# Design review: an antibody Fv against a colicin-like immunity protein

The starting design is an antibody Fv that sits on a largely helical, acid-rich face of the self-protective colicin-like immunity protein from Paenibacillaceae. All structures and outcomes here are computed, and none has been checked by experiment.

Target sequence, possibly one domain of the protein: MGERSPKDRLYWLLQLLKNNQINLSVFCDEFHITYDHDLEYDSLTAEEDKLFEELARTASRFSENADDHFMYPNVYTTSEEILKITSNIFNKLNIV

Starting design: VH: QVQLQESGPGLVKPSETLSLTCTVSGFYVGIANWHWVRQAPGKGLEWLGVILDRGSTTYNTPFTSRLTISVDTSKNQFSLKLSSVTAADTAVYYCARSLFRAFDHWGQGTLVTVSS VL: EIVLTQSPDFQSVTPKEKVTITCRASQSVSRDLHWYQQKPDQSPKLLIKHASELQSGIPSRFSGSGSGTDFTLTINSLEAEDAATYYCQQGKNGIYTFGQGTKLEIK

Predicted complex (target, then binder):
């Protein structure tokens, strides 16, 4: 199995999420790390970059742990927020 | 709202270790990348190093033998230790957060003077 | 190490004039080039990230352009409050560097 470029990895993670093949917490962690640390931003179109930057920023703050949300109100993001943003991306970028 | 505040001794003797702490409020220290940057009086900005959200560190080359950056998630802080200081290490020290490789939040800065 | 060289080092300017500051990188940084304003005795403030993205709360008279090795910060109608030192910065491959700074003063 060949290595994916960072851009191909972001699309692959989106496909896994759409098809319920990845845990949401794992998706958020892998997506934001790939975008923040590995990606050459010029590999994206302007539309892709706007959508992926918003998702990366939101995913970096994701937690399913109630204690996190209690201790840091308005810092952590919820499953609902992530799913709303990814659903928009699925439609705009025609993710299968 | 995210705030960063440096703290530590303002005066350090030569050959000793400079130790600073950055206290982060309004954000969890474990989910971003945290930097130390300094500025000698009348001089430009000098990047010292970073600790990433996964705990790995990278230091600017002149400092690799003297610099340690660490995180304390229980206190929501990160810290700097710079060993074997000289007068050349006199500077204002800033802590900063990066996102997507830009420094979007900075502390107020704290002056550290190295003098006998 | 990627060296960022700013030009000019210093400029004395009249209010309302257009000011252009350049930053040249020793290697391509694509569009990972960011601009900061630092007023005396203050922390740096992020003005523009990724070459051209103006940050929230920054006046629209500021703009940035460029990609690769040649970047420009423009102040289209200088205000007295814009007297400051300006820095460019990059973070390619996890190693961060700043330009040497450009000091703007009001005539």
């Amino acid at each position: 199995m060949g290595e994916r470029s960072p851009k191909d990895r972001l699309y692959w993670l989106l496909q896994l999420l759409k098809n319920n093949q990845i845990n949401l917490s794992v998706f958020c962690d892998e997506f934001h790390i790939t975008y923040d640390h590995d990606l050459e931003y010029d590999s994206l179109t302007a539309e892709e970059d706007k959508l992926f930057e918003e998702l990366a920023r939101t995913a970096s703050r994701f937690s399913e742990n109630a204690d996190d949300h209690f201790m840091y109100p308005n810092v952590y993001t919820t499953s609902e927020e992530i799913l709303k943003i990814t659903s928009n991306i699925f439609n705009k970028l025609n993710i299968v | 709202q995210v705030q960063l505040q440096e703290s530590g001794p303002g005066l350090v003797k030569p050959s000793e270790t400079l130790s600073l702490t950055c206290t982060v409020s309004g954000f969890y220290v474990g989910i971003a990348n945290w930097h130390w940057v300094r500025q000698a009086p009348g001089k430009g900005l000098e990047w010292l190093g970073v600790i990433l959200d996964r705990g790995s560190t990278t230091y600017n080359t002149p400092f690799t033998s003297r610099l340690t950056i660490s995180v304390d998630t229980s206190k929501n802080q990160f810290s700097l230790k710079l060993s074997s200081v000289t007068a050349a290490d006199t500077a204002v020290y800033y802590c900063a957060r990066s996102l997507f490789r830009a420094f979007d939040h900075w502390g107020q800065g704290t002056l550290v003077t190295v003098s006998s | 190490e990627i060296v960022l060289t700013q030009s000019p080092d210093f400029q004395s300017v009249t209010p309302k004039e257009k000011v252009t500051i350049t930053c040249r990188a020793s290697q391509s940084v694509s569009r990972d080039l960011h601009w900061y304003q630092q007023k005396p005795d203050q922390s740096p403030k992020l003005l523009i990230k990724h070459a051209s993205e103006l940050q929230s709360g920054i006046p629209s008279r500021f703009s940035g352009s460029g990609s690769g090795t040649d970047f420009t910060l423009t102040i289209n109608s200088l205000e007295a409050e814009d007297a400051a030192t300006y820095y460019c910065q990059q973070g390619k491959n996890g190693i961060y560097t700043f330009g040497q700074g450009t000091k703007l003063e009001i005539k």

Numbering is sequential along each chain and follows no antibody scheme. CDR-H3 occupies the middle of the site, where heavy Phe100 lies against target Tyr35, Asp36, Tyr41, Glu53, Ala56 and Arg57, and heavy Arg101 hydrogen-bonds to the backbone of target Asp36 and Leu39. CDR-H1 reaches target Arg61, Tyr72, Val75 and Tyr76, while CDR-H2 meets target His32, Ile33 and His37. The light chain covers target Tyr41, Asp42 and Asp49.

Each design is built on and compared with the template, meaning the best design so far.

## Design 1: light S30H

In the light S30H variant, predicted recognition of the target is far poorer than in the template. Light Ser30, in CDR-L1, rests against target Asp42. With histidine there, the Fv cannot be placed reliably, so there are no new contacts to interpret. The ring may be too bulky for this spot, but that is only an inference. The starting design remains the template.

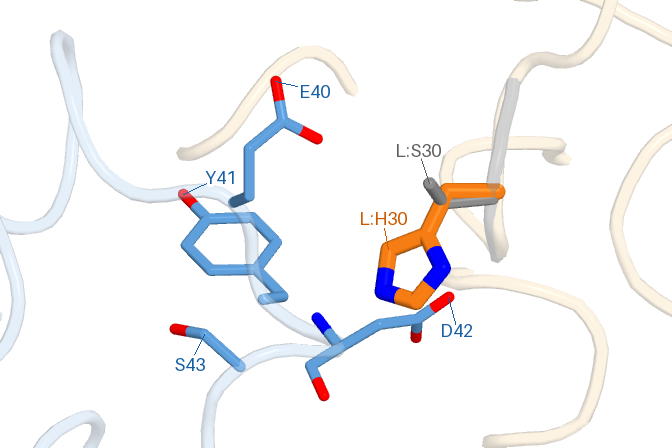
Light S30H laid onto the template's pose near target Glu40, Tyr41, Asp42 and Ser43, with the old side chain gray, the new one orange and target residues blue. The close-ups each come from a single predicted structure, whose polar contacts are dashed; some don't hold up in repeat predictions, and the text doesn't count them.

## Design 2: heavy L52H and light K49W

The modeled complex suggests that heavy L52H with light K49W leaves binding essentially unchanged. In CDR-H2, heavy His52 lies against target His37 as the leucine does. In the framework, light Lys49 has no consistent partner, whereas the tryptophan reaches target Glu53. The added contact brings no net benefit in this pairing, and neither substitution is kept.

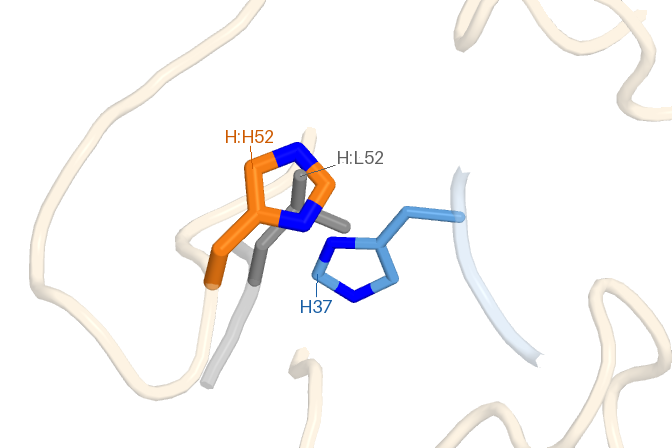
Heavy L52H beside target His37.

## Design 3: heavy Y28S

If heavy Y28S is made, binding to the target is predicted to be better. Heavy Tyr28, in CDR-H1, leans on target loop residues Tyr72 and Tyr76. Serine keeps both contacts and adds a hydrogen bond to target Tyr76, which suggests that a short polar side chain can serve this aromatic patch well. Light Ser67 also gains a hydrogen bond to target Asp42, so the benefit may not be wholly local. This design becomes the template.

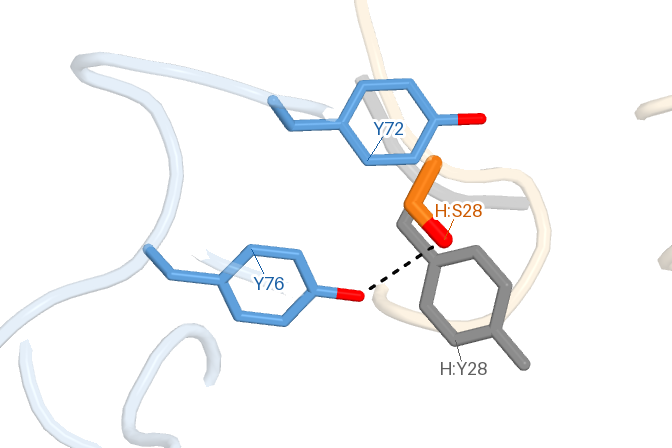
Heavy Y28S with target Tyr72 and Tyr76.

## Design 4: heavy A32L

In the heavy A32L variant, computed recognition is greatly improved over the template. Heavy Ala32, in CDR-H1, makes no lasting contact with the target, and leucine only grazes target Ser60. Meanwhile light His50 loses its contact with target Tyr41. These changes do not explain so large a gain. One possibility is that leucine fills space beneath the loop and steadies its shape. The substitution is carried forward.

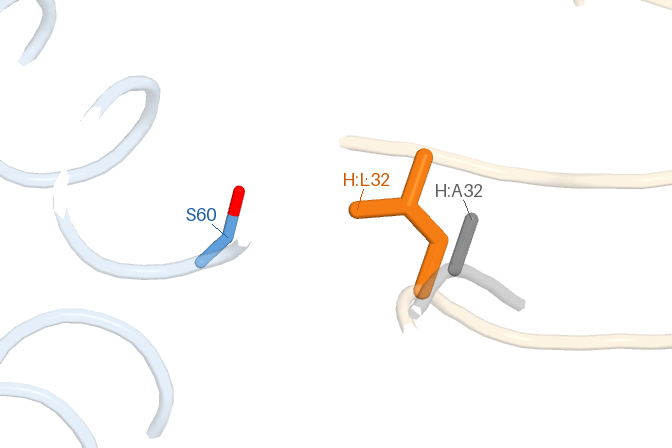
Heavy A32L near target Ser60.

## Design 5: heavy N33F and L99E

The modeled complex suggests that heavy N33F with heavy L99E tightens binding relative to the template. In CDR-H1, heavy Asn33 hydrogen-bonds to target Asp36; phenylalanine trades that bond for broader packing across target Ile33, Asp36 and His37. In CDR-H3, heavy Leu99 rests on target Arg57, while glutamate forms a salt bridge with target Arg61. Heavy Phe27 loses its own contact with that arginine.

Both changes make chemical sense, with a ring covering a helix surface and an acid meeting a basic patch, but their contributions cannot be separated here. Both enter the template.

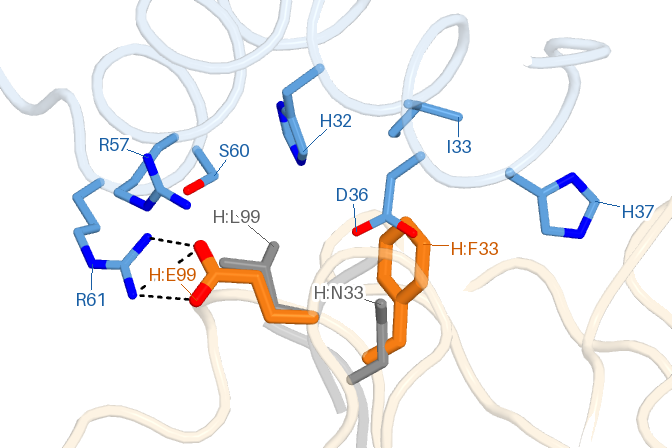
Heavy N33F and L99E among target His32, Ile33, Asp36, His37, Arg57, Ser60 and Arg61.

## Design 6: heavy L32G and L52Y

If heavy L32G and L52Y are made, binding is expected to be poorer. Heavy Leu32 brushes target Ser60 and Arg61, and glycine holds on to neither. Heavy Tyr52 keeps the leucine's contact with target His37, but heavy Phe33 loses that histidine and heavy Arg54 loses target Ile33. Glycine may loosen CDR-H1, or tyrosine may crowd its neighbors. Neither is carried forward.

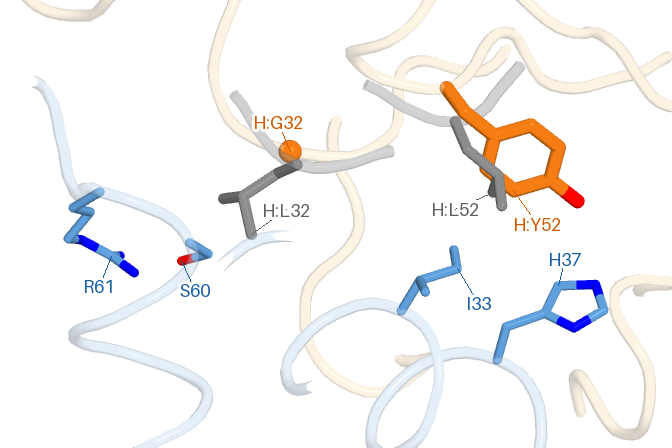
Heavy L52Y and L32G with target Ile33, His37, Ser60 and Arg61.

## Design 7: heavy S28P and D53N

In the variant with heavy S28P and D53N, predicted recognition is about equal to the template's. Proline gives up the serine's hydrogen bond to target Tyr76 but lies against target Tyr72, Val75 and Tyr76. In CDR-H2, the hydrogen bond from heavy position 53 moves from target His32 to Asp29. Heavy Phe33 also gains contact with target His32, and heavy Arg54 a salt bridge with target Asp29. Gains and losses may cancel, and the template stands.

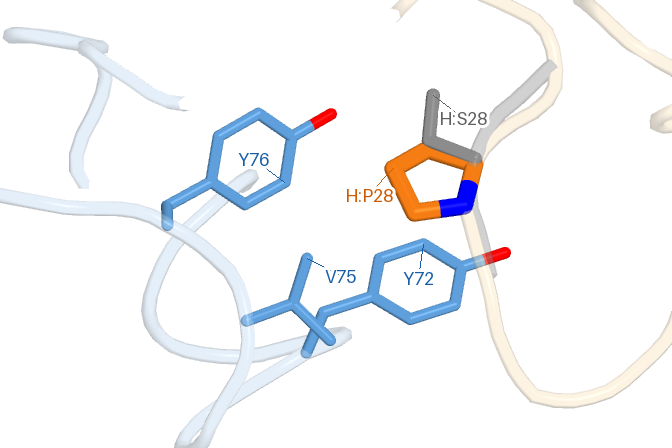
Heavy S28P with target Tyr72, Val75 and Tyr76.

## Design 8: heavy G26A and light R31K

The model suggests that heavy G26A with light R31K does not appreciably change binding. Heavy position 26, in CDR-H1, only skims target Val75 as either glycine or alanine. In CDR-L1, light Lys31 preserves the arginine's salt bridge with target Asp49 and adds contact with target Tyr41. Both substitutions are conservative, which fits the result, and neither is adopted.

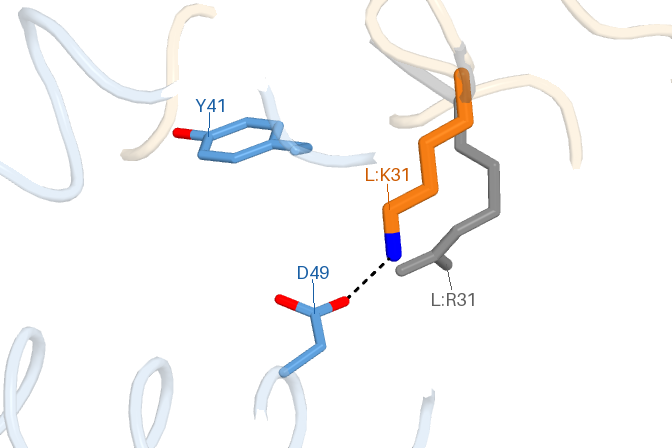
Light R31K with target Tyr41 and Asp49.

## Design 9: light S30G

If light S30G is made, binding is expected to be comparable. Serine sits against target Asp42, while glycine hardly reaches it, so the serine side chain apparently contributes little. Together with the histidine result, this suggests that staying small matters more here than making contact. The template keeps its serine.

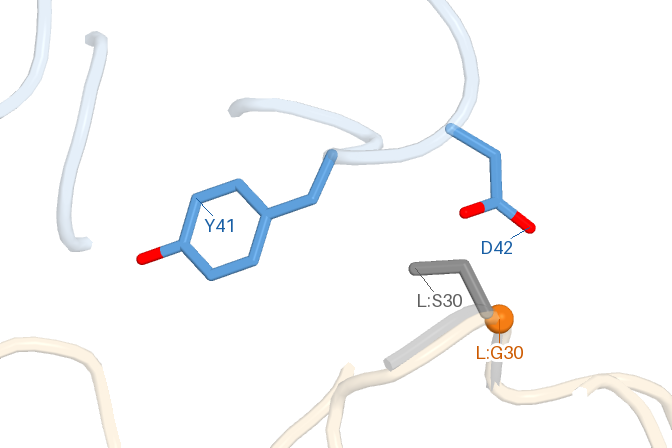
Light S30G near target Tyr41 and Asp42.

## Design 10: light S28R

In the light S28R variant, modeled recognition is on a par with the template's. Light Ser28, in CDR-L1, has only a glancing contact with target Asp42, and arginine turns this into a salt bridge. An exposed ion pair often barely repays the cost of shedding water and ordering a long side chain, which may be the case here. The substitution is not retained.

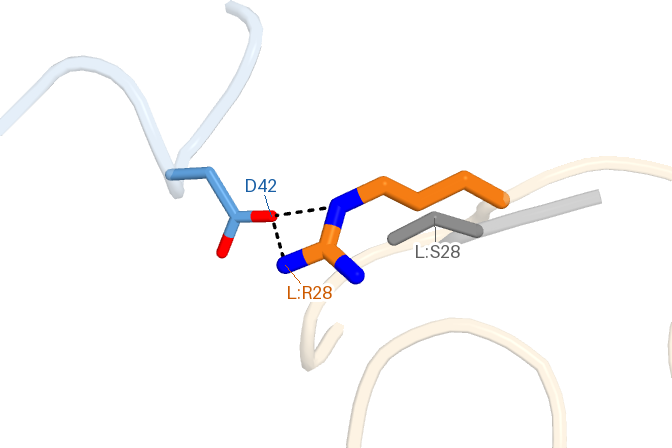
Light S28R beside target Asp42.

## Design 11: light S30G and G94K

The modeled complex suggests that light S30G with light G94K leaves binding much as it is. Light Gly30 again retains only a trace of the contact with target Asp42. In CDR-L3, light Gly94 just grazes target His37, whereas lysine lies along it and forms a salt bridge with target Asp38. Since S30G alone is neutral, the lysine also appears to add little. The template is unchanged.

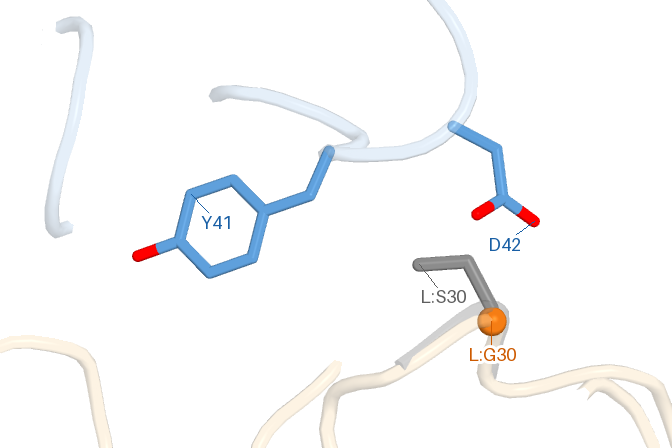
Light S30G in the paired variant, with target Tyr41 and Asp42.

## Design 12: heavy F33R and D53T

If heavy F33R and D53T are made, binding is predicted to be poorer. Arginine replaces the ring's packing on target Ile33, Asp36 and His37 with a salt bridge to Asp36. Threonine drops the aspartate's hydrogen bond to target His32 and finds no stable partner. Nearby, heavy Leu52 loses target His37, and heavy Arg54 loses target Glu30 and Ile33.

New salt bridges join heavy Arg54 to target Asp29 and heavy Glu99 to target Arg57, and heavy Phe27 regains target Arg61. These apparently fail to offset the lost packing, although neither substitution can be singled out. Both are set aside.

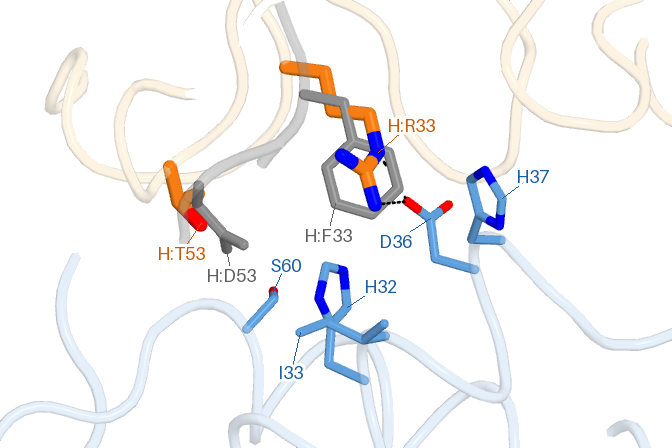
Heavy F33R and D53T with target His32, Ile33, Asp36, His37 and Ser60.

## Design 13: heavy L52N and R101F

In the variant with heavy L52N and R101F, predicted recognition is far poorer than in the template. There, heavy Leu52 contacts target His37, and heavy Arg101 rests on target Tyr41 while hydrogen-bonding to the backbone of target Asp36 and Leu39. The variant yields no trustworthy bound arrangement. A phenylalanine side chain cannot donate those hydrogen bonds, which is a plausible cause, but losing the hydrophobic leucine may also matter. Neither substitution is kept.

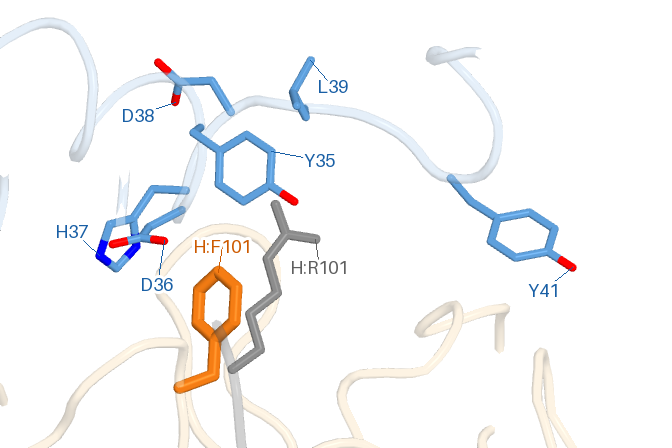
Heavy R101F with target Tyr35, Asp36, His37, Asp38, Leu39 and Tyr41.

## Design 14: heavy F27S and E99L

The model suggests that heavy F27S with heavy E99L loosens binding. In CDR-H1, heavy Phe27 lies against target Val75, while serine only brushes target Tyr72 and Val75. Returning heavy position 99 to leucine removes the salt bridge with target Arg61 and leaves faint contacts with target Asp36 and Arg57. Heavy Arg97 no longer sits close to the like charge of target Arg61, but any relief seems too small to compensate. Either substitution could account for the decline, and the template stands.

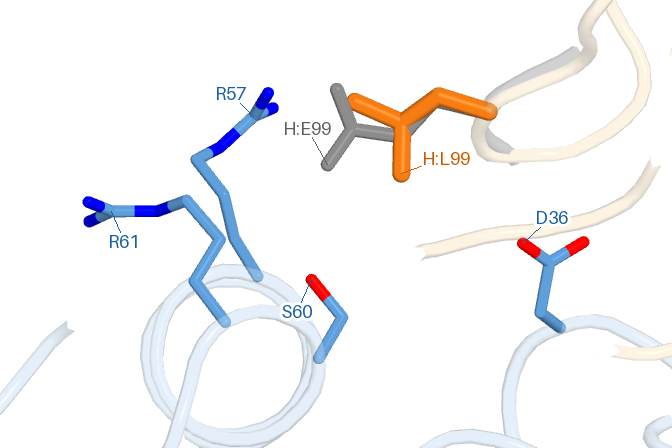
Heavy E99L with target Asp36, Arg57, Ser60 and Arg61.

## Design 15: heavy L32Y

If heavy L32Y is made, binding is expected to be much poorer. Where leucine only skims target Ser60 and Arg61, tyrosine presses on the first and hydrogen-bonds to the second. Heavy Glu99 switches its salt bridge from target Arg61 to Arg57, and heavy Arg97 is no longer near target Arg61. Heavy Phe33 gains target His32, and heavy Arg54 pairs with target Asp29.

Several of these changes look favorable, so the contacts alone do not explain the drop. The larger ring plausibly overfills a space that suits leucine and disturbs its surroundings. Leucine stays.

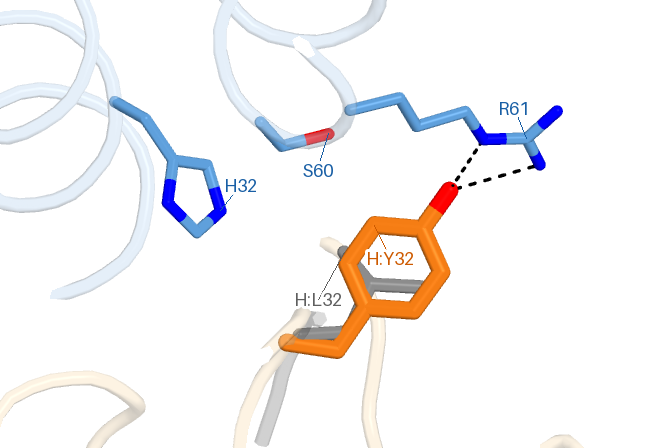
Heavy L32Y with target His32, Ser60 and Arg61.

## Design 16: light R31S

In the light R31S variant, computed recognition is about equal to the template's. The arginine's salt bridge with target Asp49 gives way to a hydrogen bond from serine to target Asp42. Either the bridge contributes little or the new bond makes up for it. The substitution is not adopted.

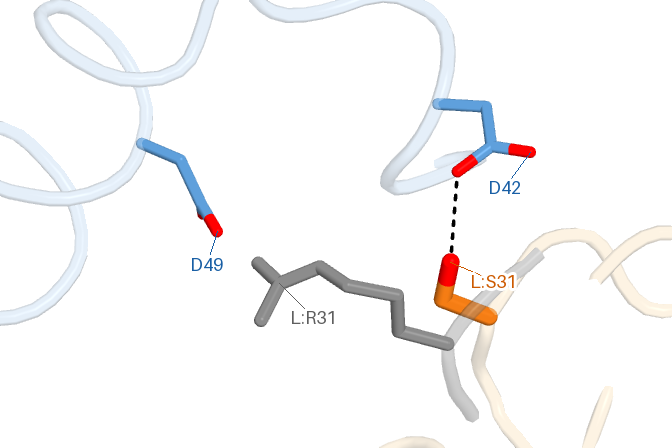
Light R31S with target Asp42 and Asp49.

## The best design and what the target wants

Design 5 is the best overall, carrying heavy Y28S, A32L, N33F and L99E. It ranks far above the starting design, and its interface is predicted with confidence.

Final design: VH: QVQLQESGPGLVKPSETLSLTCTVSGFSVGILFWHWVRQAPGKGLEWLGVILDRGSTTYNTPFTSRLTISVDTSKNQFSLKLSSVTAADTAVYYCARSEFRAFDHWGQGTLVTVSS VL: EIVLTQSPDFQSVTPKEKVTITCRASQSVSRDLHWYQQKPDQSPKLLIKHASELQSGIPSRFSGSGSGTDFTLTINSLEAEDAATYYCQQGKNGIYTFGQGTKLEIK

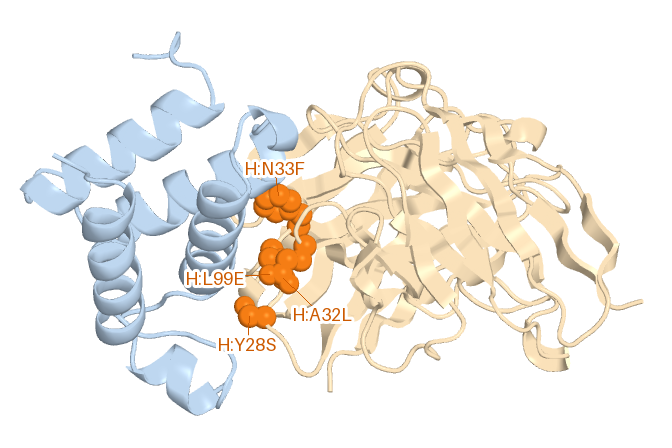
The whole final complex, with the target pale blue, the binder pale orange and side chains that differ from the start as orange spheres.

The predictions favor an interface carried mainly by the heavy chain. At its center, heavy Phe100 sets an aromatic ring against the target helices, though this position is never varied. Heavy Arg101 donates hydrogen bonds to the target backbone and appears worth preserving. Around them, the favored combination has phenylalanine at heavy 33 over target Ile33 and His37, glutamate at heavy 99 facing target Arg61, and phenylalanine at heavy 27 on target Val75. Heavy 52 appears to accept leucine or histidine against target His37. These preferences all rest on paired substitutions.

The clearest evidence from single substitutions favors a medium-sized aliphatic side chain at heavy 32, where leucine far outranks alanine and tyrosine, and serine over tyrosine at heavy 28. Light 30 does best when small, as serine or glycine.

The predictions argue against bulky rings at heavy 32 or light 30, and against combinations that give up the packing on target Ile33 and His37 or the bonds from heavy Arg101. Although the target face is acidic, extra light-chain salt bridges to target Asp38 or Asp42 bring no predicted gain in binding.